The starting design is a 68-residue minibinder that lays its third strand along an exposed strand of its target, a VWA-like domain-containing protein from Bacilli. Its second helix rests against the target beside that pairing. All structures and changes in binding described here come from computational prediction, with nothing measured at the bench.

Target: MTWQKQLLSMINHSKDKNIALAVDVSTDEYPIETIRNIITLFDEVKEEIPLILADYKLREVTDTKKAKNIMFHTHGRASYTDALEWGQENGIEKLFYITDVTGHFWEELKIDYDVVWLIPDKFKPQVPFGKTFNLVQ

Starting design: MTLKEFLELYEVEILKETEEFAILRVKDKKSGEVYRIYFRKDSPGGKLLDVLQDFKDIQEIKLAEALQ

This is the structural model for those sequences.
């Protein structure tokens, strides 16, 4: 089973929850076609899934249907605090977060929902909480 | 910047370190705010001082933007 089919299955099993997709836009080094394919997978399952774009701060919240142009930055400076906090404040029950988990967050941040880190690499990073899913074979 | 200069402003604890990655806890001495930093050692910019410099740069950018 390809990673795309596995991810689609995971999203489908979560469709009755308030789910969201976050993208680390601190770098343009992630495969853009992979990110676009993932956005499409989310949009196929459910309408109006929030799409959160963040680098060291929250840049934009849109949805997976409206995502035409994602502006990536090149500074490589990622913080997860703002996107995670947005999820808490907006009743998200499961957040999927595309990043290589090379960034930081405020340790006292309080979230009480599930996070799945979508890693565009074969490396399995240790994550602060939640689970990892590698976006490669 | 030097590690000595960073440590004048922040406290640093290495929570975990392998050959492939590390996890740091960094405390801002002025605010008391505590952060966790995750990074890979096998990629460009994966050296301790570079990671700390990037973290400091983020704090300075956020401060500058807050003053606008």
């Amino acid at each position: 089973m390809t990673w795309q089919k596995q991810l689609l299955s995971m999203i489908n099993h979560s469709k009755d929850k308030n789910i969201a997709l976050a993208v680390d836009v601190s770098t343009d080094e992630y495969p853009i076609e992979t990110i676009r394919n993932i956005i499409t997978l989310f949009d196929e399952v459910k309408e109006e899934i929030p799409l959160i774009l963040a680098d060291y701060k929250l840049r934009e919240v849109t949805d997976t249907k409206k995502a035409k142009n994602i502006m990536f930055h090149t500074h490589g400076r990622a913080s997860y605090t703002d996107a995670l906090e947005w999820g808490q404040e907006n009743g998200i029950e499961k957040l999927f977060y595309i990043t290589d988990v090379t960034g930081h967050f405020w340790e006292e941040l309080k979230i009480d929902y599930d996070v799945v880190w979508l890693i565009p690499d074969k490396f399995k990073p240790q994550v602060p909480f939640g689970k990892t899913f590698n976006l490669v074979q | 910047m030097t590690l000595k200069e960073f440590l004048e402003l922040y406290e640093v604890e290495i929570l975990k370190e392998t050959e492939e990655f590390a996890i740091l806890r960094v405390k801002d001495k002025k605010s008391g705010e505590v952060y966790r930093i995750y990074f890979r050692k096998d990629s460009p910019g994966g050296k301790l001082l570079d990671v700390l410099q990037d973290f400091k740069d983020i704090q300075e950018i956020k401060l500058a933007e807050a003053l606008q």

Binder Val34, Arg36 and Tyr38 make backbone hydrogen bonds with target Glu107, Phe105 and Gly103, respectively. The first two strands reach target Phe123 and Gln126, while the helix covers target Tyr56 and His104. Each candidate mutates the parent sequence, meaning the best binder so far.

## Candidate 1

Lys16 to Arg and Ile23 to Ala alter two contacts with target Gln126, while Tyr35 to Gln replaces a ring lying against target Phe105 and Trp106. The modelled interface deteriorates sharply, leaving no reliable pose. Lost aromatic packing is a plausible cause, though it is not tested alone.

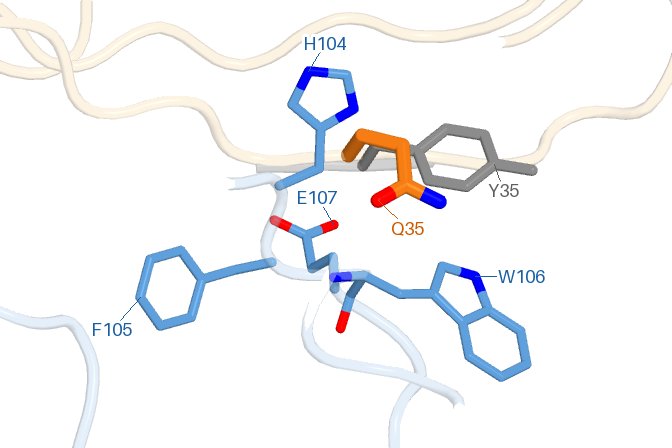
Tyr35 to Gln beside target His104 through Glu107, with the old side chain gray, the new orange and the target blue. Each close-up shows one of several predicted models, with close polar atoms joined by dashes; the text follows the consensus of the predictions, so the two can differ.

## Candidate 2

Arg25 to Pro replaces a salt bridge partner of target Glu107, Val34 to Ile enlarges another Glu107 contact, and Gln59 to Met changes a residue grazing target His104. The set is computed to be strongly unfavorable, and the binder's placement becomes uncertain. Proline may both remove the charge pair and distort the second strand.

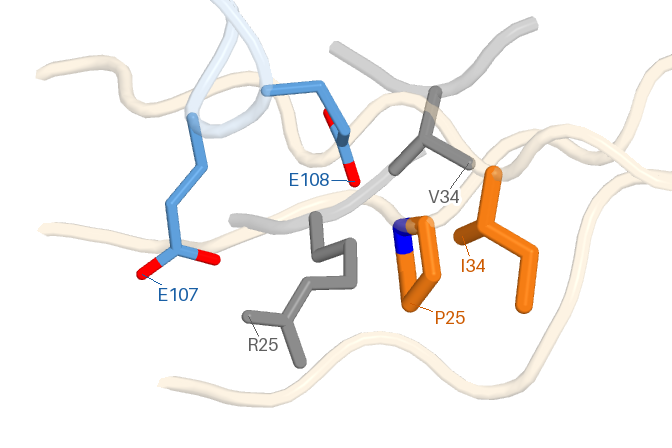
Val34 to Ile and Arg25 to Pro near target Glu107 and Glu108.

## Candidate 3

Ile23 to Val trims a contact with target Gln126. On the helix, Gln59 to Gly sits near target His104, and Ile61 to Leu against target Tyr56. Predicted binding is essentially unchanged, so the parent sequence stays. Val23 and Leu61 keep the same partners, and Gly59 gives up only a marginal contact, which probably explains the tolerance.

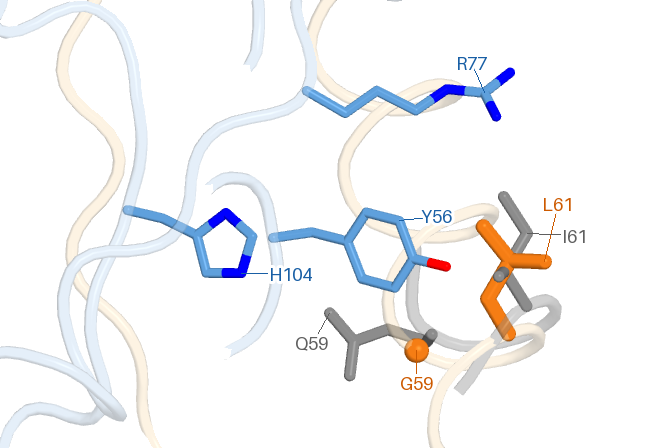
Ile61 to Leu and Gln59 to Gly with target Tyr56, Arg77 and His104.

## Candidate 4

Tyr38 to Arg replaces a ring nestled among target Val101, Phe105, Val127 and Pro128. Asp54 to Glu lies near target Arg77, and Ile58 to Leu against target Tyr56, Arg77 and His104. This candidate is predicted to bind far worse, with no dependable pose. A charge in the nonpolar patch is the likeliest problem.

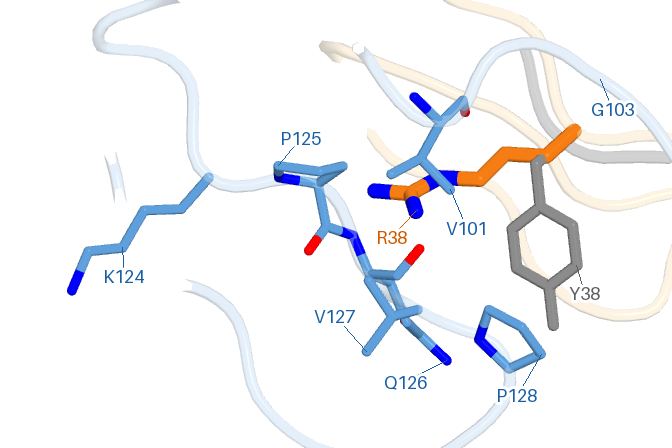
Tyr38 to Arg, overlaid on the parent pose, near target Val101, Val127 and Pro128.

## Candidate 5

Ile37 to Arg, Phe55 to Met and Ile58 to Val all change side chains gathered around target His104. The computed effect is highly unfavorable, and no clear binding arrangement emerges. These residues probably form a hydrophobic cluster between strand and helix, which arginine and two smaller side chains could loosen.

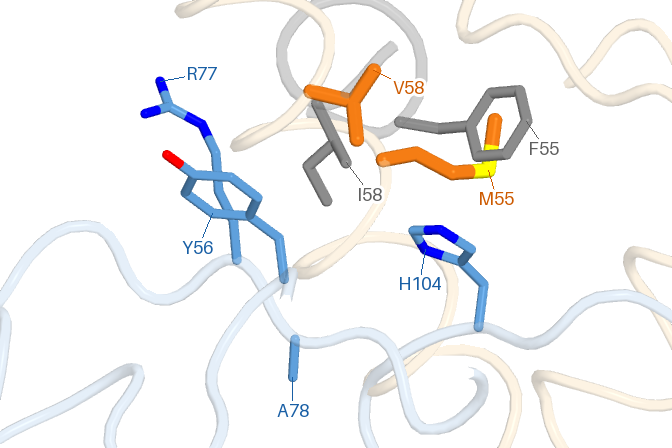
Ile58 to Val and Phe55 to Met, overlaid on the parent pose, near target Tyr56, Arg77 and His104.

## Candidate 6

Ile23 to Val returns beside target Gln126, with Phe55 to Asn at target His104 and Glu65 to Ile. Glu65 hydrogen-bonds to target Tyr56 and forms a salt bridge with target Lys57. The modelled interface deteriorates severely and its geometry is unresolved. Since Val23 is tolerated in candidate 3, suspicion falls on the helix losing its ring and its charge pair.

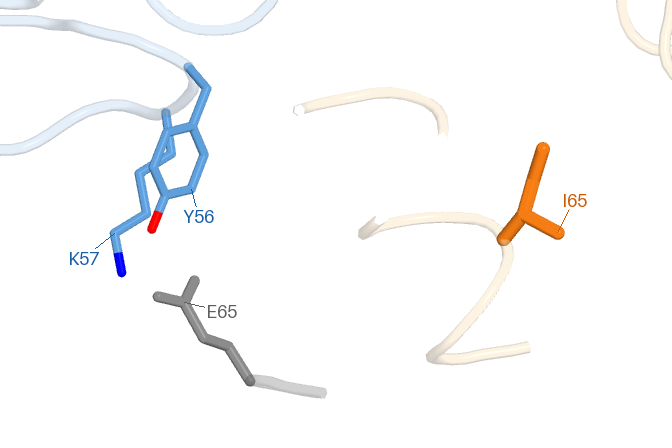
Glu65 to Ile, overlaid on the parent pose, beside target Tyr56 and Lys57.

## Candidate 7

Thr2 to Ser lies off the interface, Glu33 to Lys at the edge of target Trp106, and Val34 to Ser opposite target Glu107. The modelled interface improves, and all three mutations enter the parent sequence.

Ser34 keeps the backbone bond, and Lys33 remains peripheral. Farther away, binder Asp54 now meets target Gly76 and hydrogen-bonds to the Arg77 backbone, while binder Ile58 trades target Arg77 and His104 for Gly76. Contacts at the mutated sites do not explain the gain.

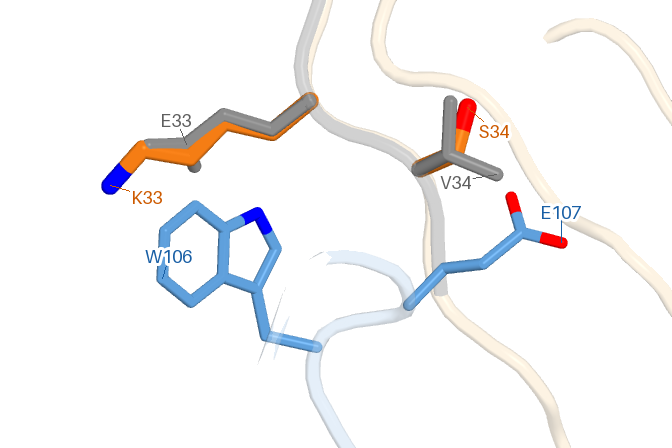
Val34 to Ser and Glu33 to Lys beside target Trp106 and Glu107.

## Candidate 8

Asp54 to Phe replaces that new partner of target Gly76 and Arg77. With it come Phe39 to Ile, near target Arg77 and Thr102, and Lys62 to Glu, against target Tyr56. The combination is computed to be unfavorable. Phe54 still touches Arg77 but cannot supply the hydrogen bond, Glu62 only skims Tyr56, and Ile39 has no lasting contact. A looser hold by the helix seems likely.

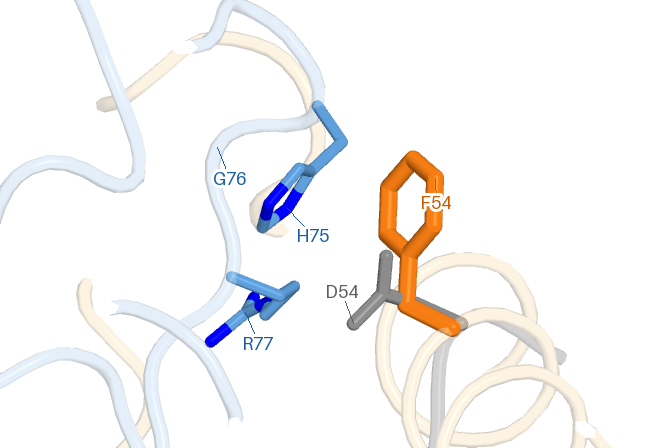
Asp54 to Phe beside target His75, Gly76 and Arg77.

## Candidate 9

Ser34 to Ile faces target Glu107, Pro44 to Asp borders target Arg77, and Tyr38 to His changes the ring contacting target Phe105 and Gln126 through Pro128. Predicted binding is much worse. His38 hydrogen-bonds to the Gln126 backbone but leaves Phe105, while binder Asp54 and Asp57 gain salt bridges to Arg77. The added polar contacts may be poor compensation for lost packing.

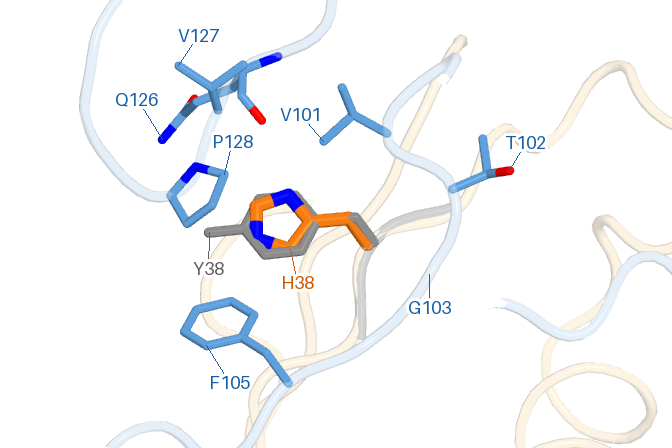
Tyr38 to His among target Phe105, Gln126, Val127 and Pro128.

## Candidate 10

Lys16 to Glu reverses the charge of a hydrogen-bond donor to target Gln126. Arg25 to Lys shortens the partner of target Glu107, and Ile58 to Val trims a contact with target Tyr56 and Gly76. The modelled interface deteriorates greatly. Val58 keeps Tyr56 and reaches target Arg77 and His104, but Glu16 loses the hydrogen bond and Lys25 the salt bridge. Charge alone appears insufficient at position 25.

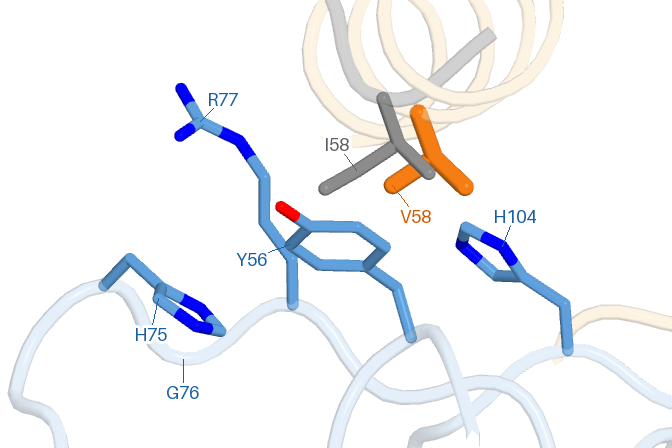
Ile58 to Val near target Tyr56, Gly76, Arg77 and His104.

## Candidate 11

Phe21 to Trp enlarges the ring on target Phe123 and Gln126, Arg36 to His alters a contact with target Phe105 and Glu107, and Phe55 to Ser removes the ring on target His104. Together they are computed to be very unfavorable, and the binder shifts. Trp21 keeps its partners, His36 hydrogen-bonds to Glu107 but stops packing against Phe105, and Ser55 disengages. Thinner packing along the target strand is a reasonable explanation.

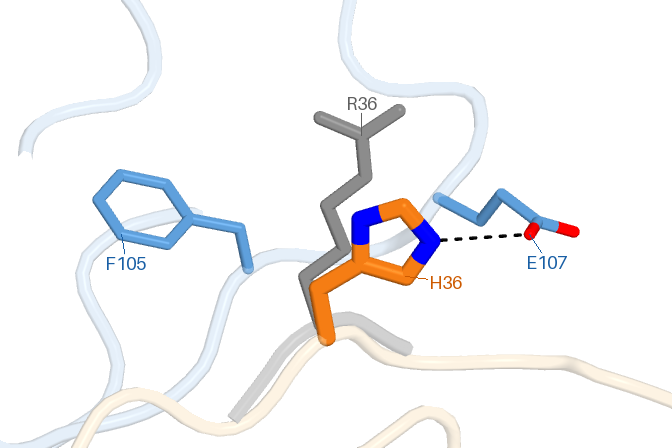
Arg36 to His beside target Phe105 and Glu107.

## Candidate 12

Arg36 to Ile replaces a residue that lies on target Phe105 and forms a salt bridge with Glu107. Tyr38 to Leu changes the ring between target Phe105 and Pro128, and Asp57 to Asn alters a helix position with no regular partner. The candidate is predicted to bind better and becomes the parent sequence.

Both backbone bonds persist. Ile36 rests against Phe105 and Glu107, Leu38 fits among target Val101, Phe105 and Pro128, and Asn57 stays free. Aliphatic side chains seem to suit this largely nonpolar surface well enough to offset the lost salt bridge, although no mutation is isolated.

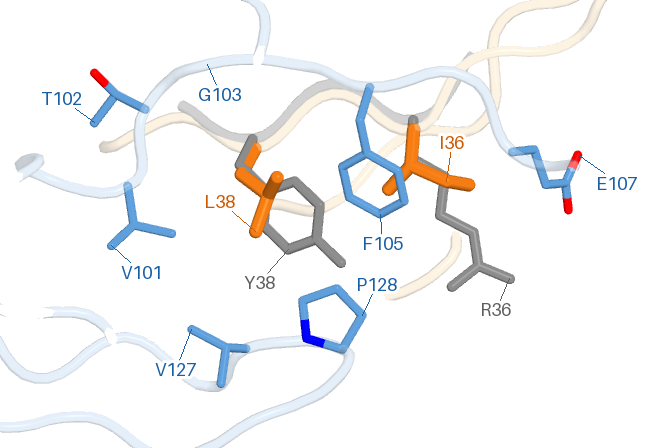
Tyr38 to Leu and Arg36 to Ile with target Val101, Phe105, Glu107 and Pro128.

## Candidate 13

Leu38 to Glu puts an acid at that nonpolar patch, Phe39 to Tyr adds a hydroxyl near target Arg77, and Glu65 to His replaces the partner of target Tyr56 and Lys57. The modelled interface deteriorates. Glu38 turns to target Pro125 and Gln126 and loses the backbone bond to Gly103, perhaps to avoid burying its charge. Tyr39 remains marginal, and His65 merely brushes Lys57.

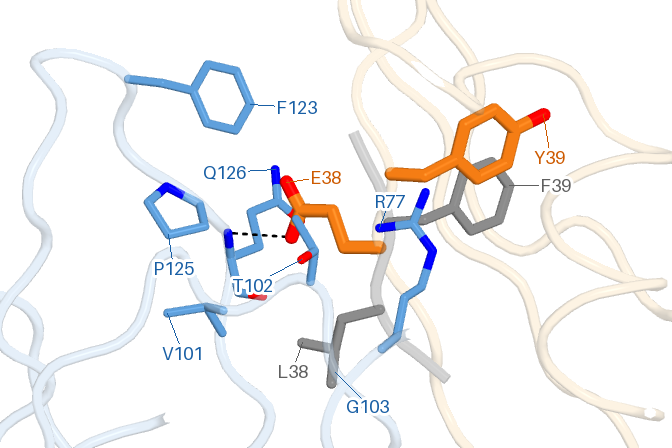
Leu38 to Glu and Phe39 to Tyr near target Arg77, Gly103, Pro125 and Gln126.

## Candidate 14

Leu38 to Glu recurs at the same patch, joined by Phe21 to Tyr on target Phe123 and Pro125, and Ser34 to Pro opposite target Glu107. Binding is predicted to be far worse, with no trustworthy pose. Proline lacks an amide hydrogen and fits strands poorly, so it may disrupt the pairing and compound the cost of the acid.

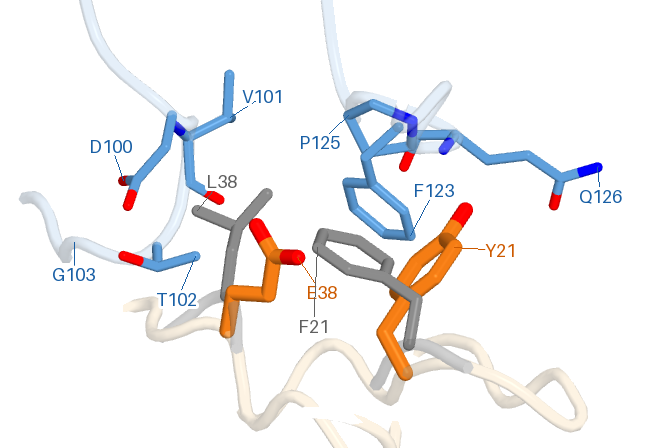
Leu38 to Glu and Phe21 to Tyr, overlaid on the parent pose, near target Val101, Phe123 and Pro125.

## Candidate 15

Ser34 to Ala removes a hydroxyl by target Glu107, Leu38 to Tyr restores the ring by target Phe105, and Gly45 to His changes a loop residue whose backbone bonds to target Arg77. The result is computed to be unfavorable. All three keep their backbone bonds, and Tyr38 even adds target Gln126 and Val127, so the contacts offer no clear explanation.

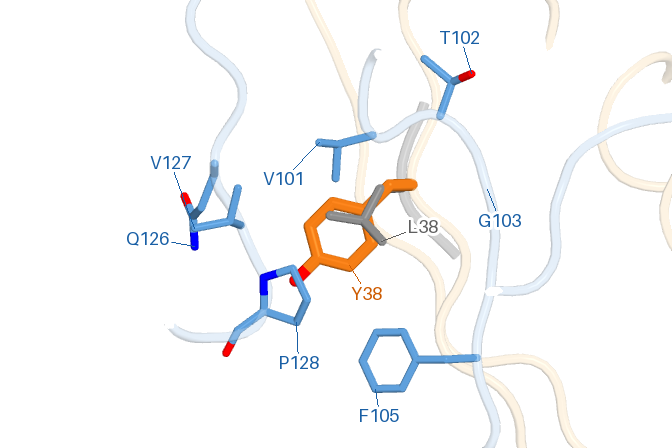
Leu38 to Tyr among target Val101, Phe105 and Gln126 through Pro128.

## Candidate 16

Lys16 to Gln faces target Gln126, Ile37 to Ser faces target His104, and Asp54 to Ile faces target Gly76 and Arg77. The modelled interface deteriorates markedly. Gln16 and Ser37 keep their partners, but Ile54 detaches, binder Gly45 loses its bond to Arg77, and binder Leu38 leaves target Phe105. As in candidate 8, the target loop appears to need a hydrogen-bond acceptor at binder position 54.

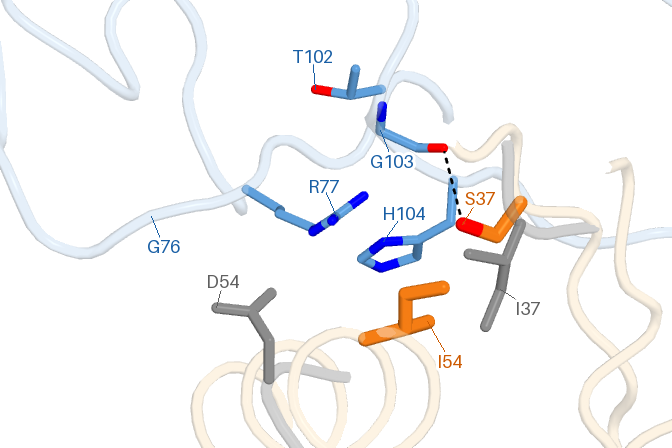
Ile37 to Ser and Asp54 to Ile near target Gly76, Arg77 and His104.

## Candidate 17

Lys33 to Leu borders target Trp106, and Ile36 to Val trims a contact with target Phe105 and Glu107. Arg40 to His replaces a residue that touches target Phe123 and pairs with Asp121. This candidate is predicted to bind worse. Leu33 and Val36 keep their contacts, whereas His40 exchanges the salt bridge for a bond to the target Asp100 backbone. That exchange may contribute, as may binder Asp54 losing its bond to target Arg77.

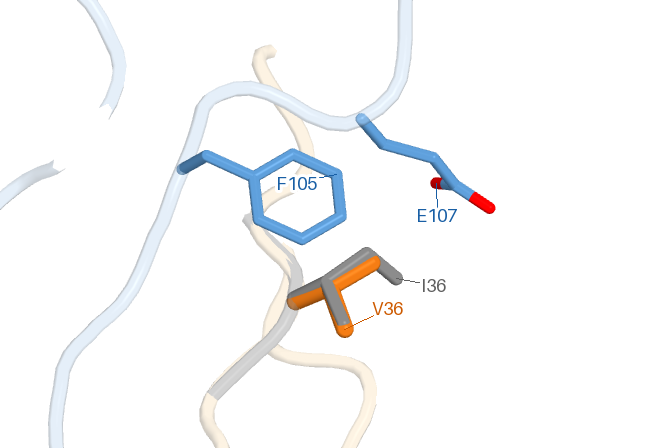
Ile36 to Val beside target Phe105 and Glu107.

## Candidate 18

Leu38 to Tyr returns at the nonpolar patch, with Phe39 to Tyr near target Arg77 and Ile61 to Ala against target Tyr56. The computed effect is unfavorable. Tyr38 again spreads onto target Gln126 and Val127, Tyr39 stays peripheral, and Ala61 still reaches Tyr56. Together with candidate 15, this suggests leucine fits better despite touching less, though both comparisons include other mutations.

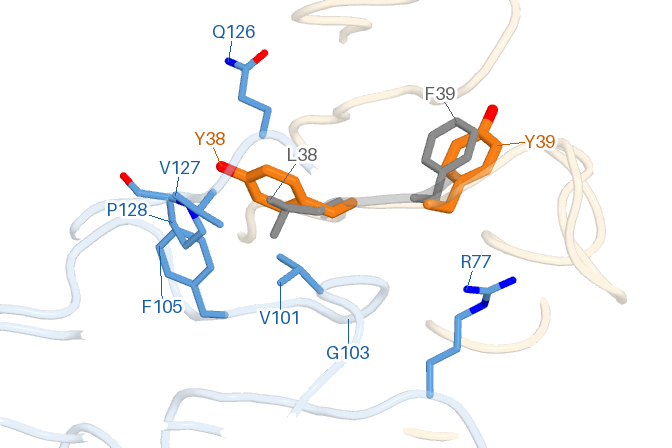
Leu38 to Tyr and Phe39 to Tyr near target Arg77, Val101, Phe105 and Pro128.

## Candidate 19

Glu20 to Trp enlarges a loop residue skimming target Phe123, Ser34 to Phe adds a ring by target Glu107, and Leu38 to Asn puts an amide among target Val101, Phe105 and Pro128. The modelled interface deteriorates steeply. Trp20 settles on Phe123 and Phe34 keeps Glu107, but Asn38 retains only its backbone bond. Asparagine is close to leucine in size, so polarity is the likely reason that packing disappears.

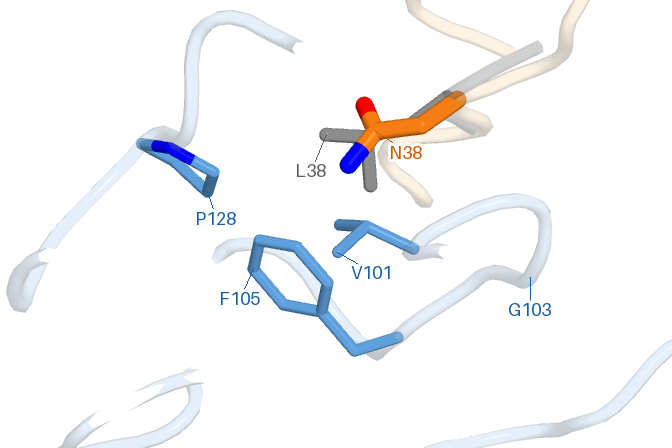
Leu38 to Asn with target Val101, Gly103, Phe105 and Pro128.

## What the predictions favor

The best design is candidate 12: MSLKEFLELYEVEILKETEEFAILRVKDKKSGKSYIILFRKDSPGGKLLDVLQDFKNIQEIKLAEALQ

It carries Thr2 to Ser, Glu33 to Lys, Val34 to Ser, Arg36 to Ile, Tyr38 to Leu and Asp57 to Asn. Its interface is modelled with confidence, and it is predicted to bind far better than the start.

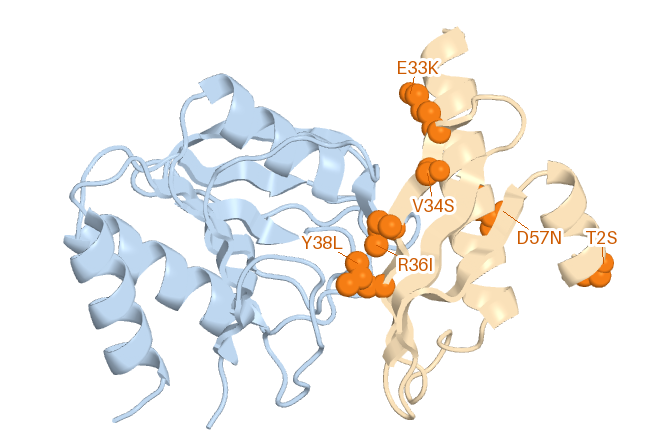
The final complex, with the target pale blue, the binder pale orange and side chains differing from the start as orange spheres.

Because the mutations come in groups, preferences at single positions are inferences. The predictions favor a binder strand paired through positions 34, 36 and 38 with target Glu107, Phe105 and Gly103. The preferred combination is a small serine at 34, isoleucine at 36 and leucine at 38. Between them, binder Tyr35 covers target Phe105 and Trp106, while binder Ile37 joins Phe55 in hydrophobic packing against target His104.

Around that strand, they favor binder arginines at 25 and 40 for target Glu107 and Asp121, a donor such as Lys16 for target Gln126, and an aromatic at 21 for target Phe123. On the binder helix, Asp54 holds the target Arg77 backbone, aliphatic residues at 58 and 61 cover target Tyr56, and Glu65 pairs with target Lys57. The predictions argue against proline in the strands, charged or strongly polar residues at 35, 37, 38 or 55, and hydrophobic replacements for the acids at 54 and 65.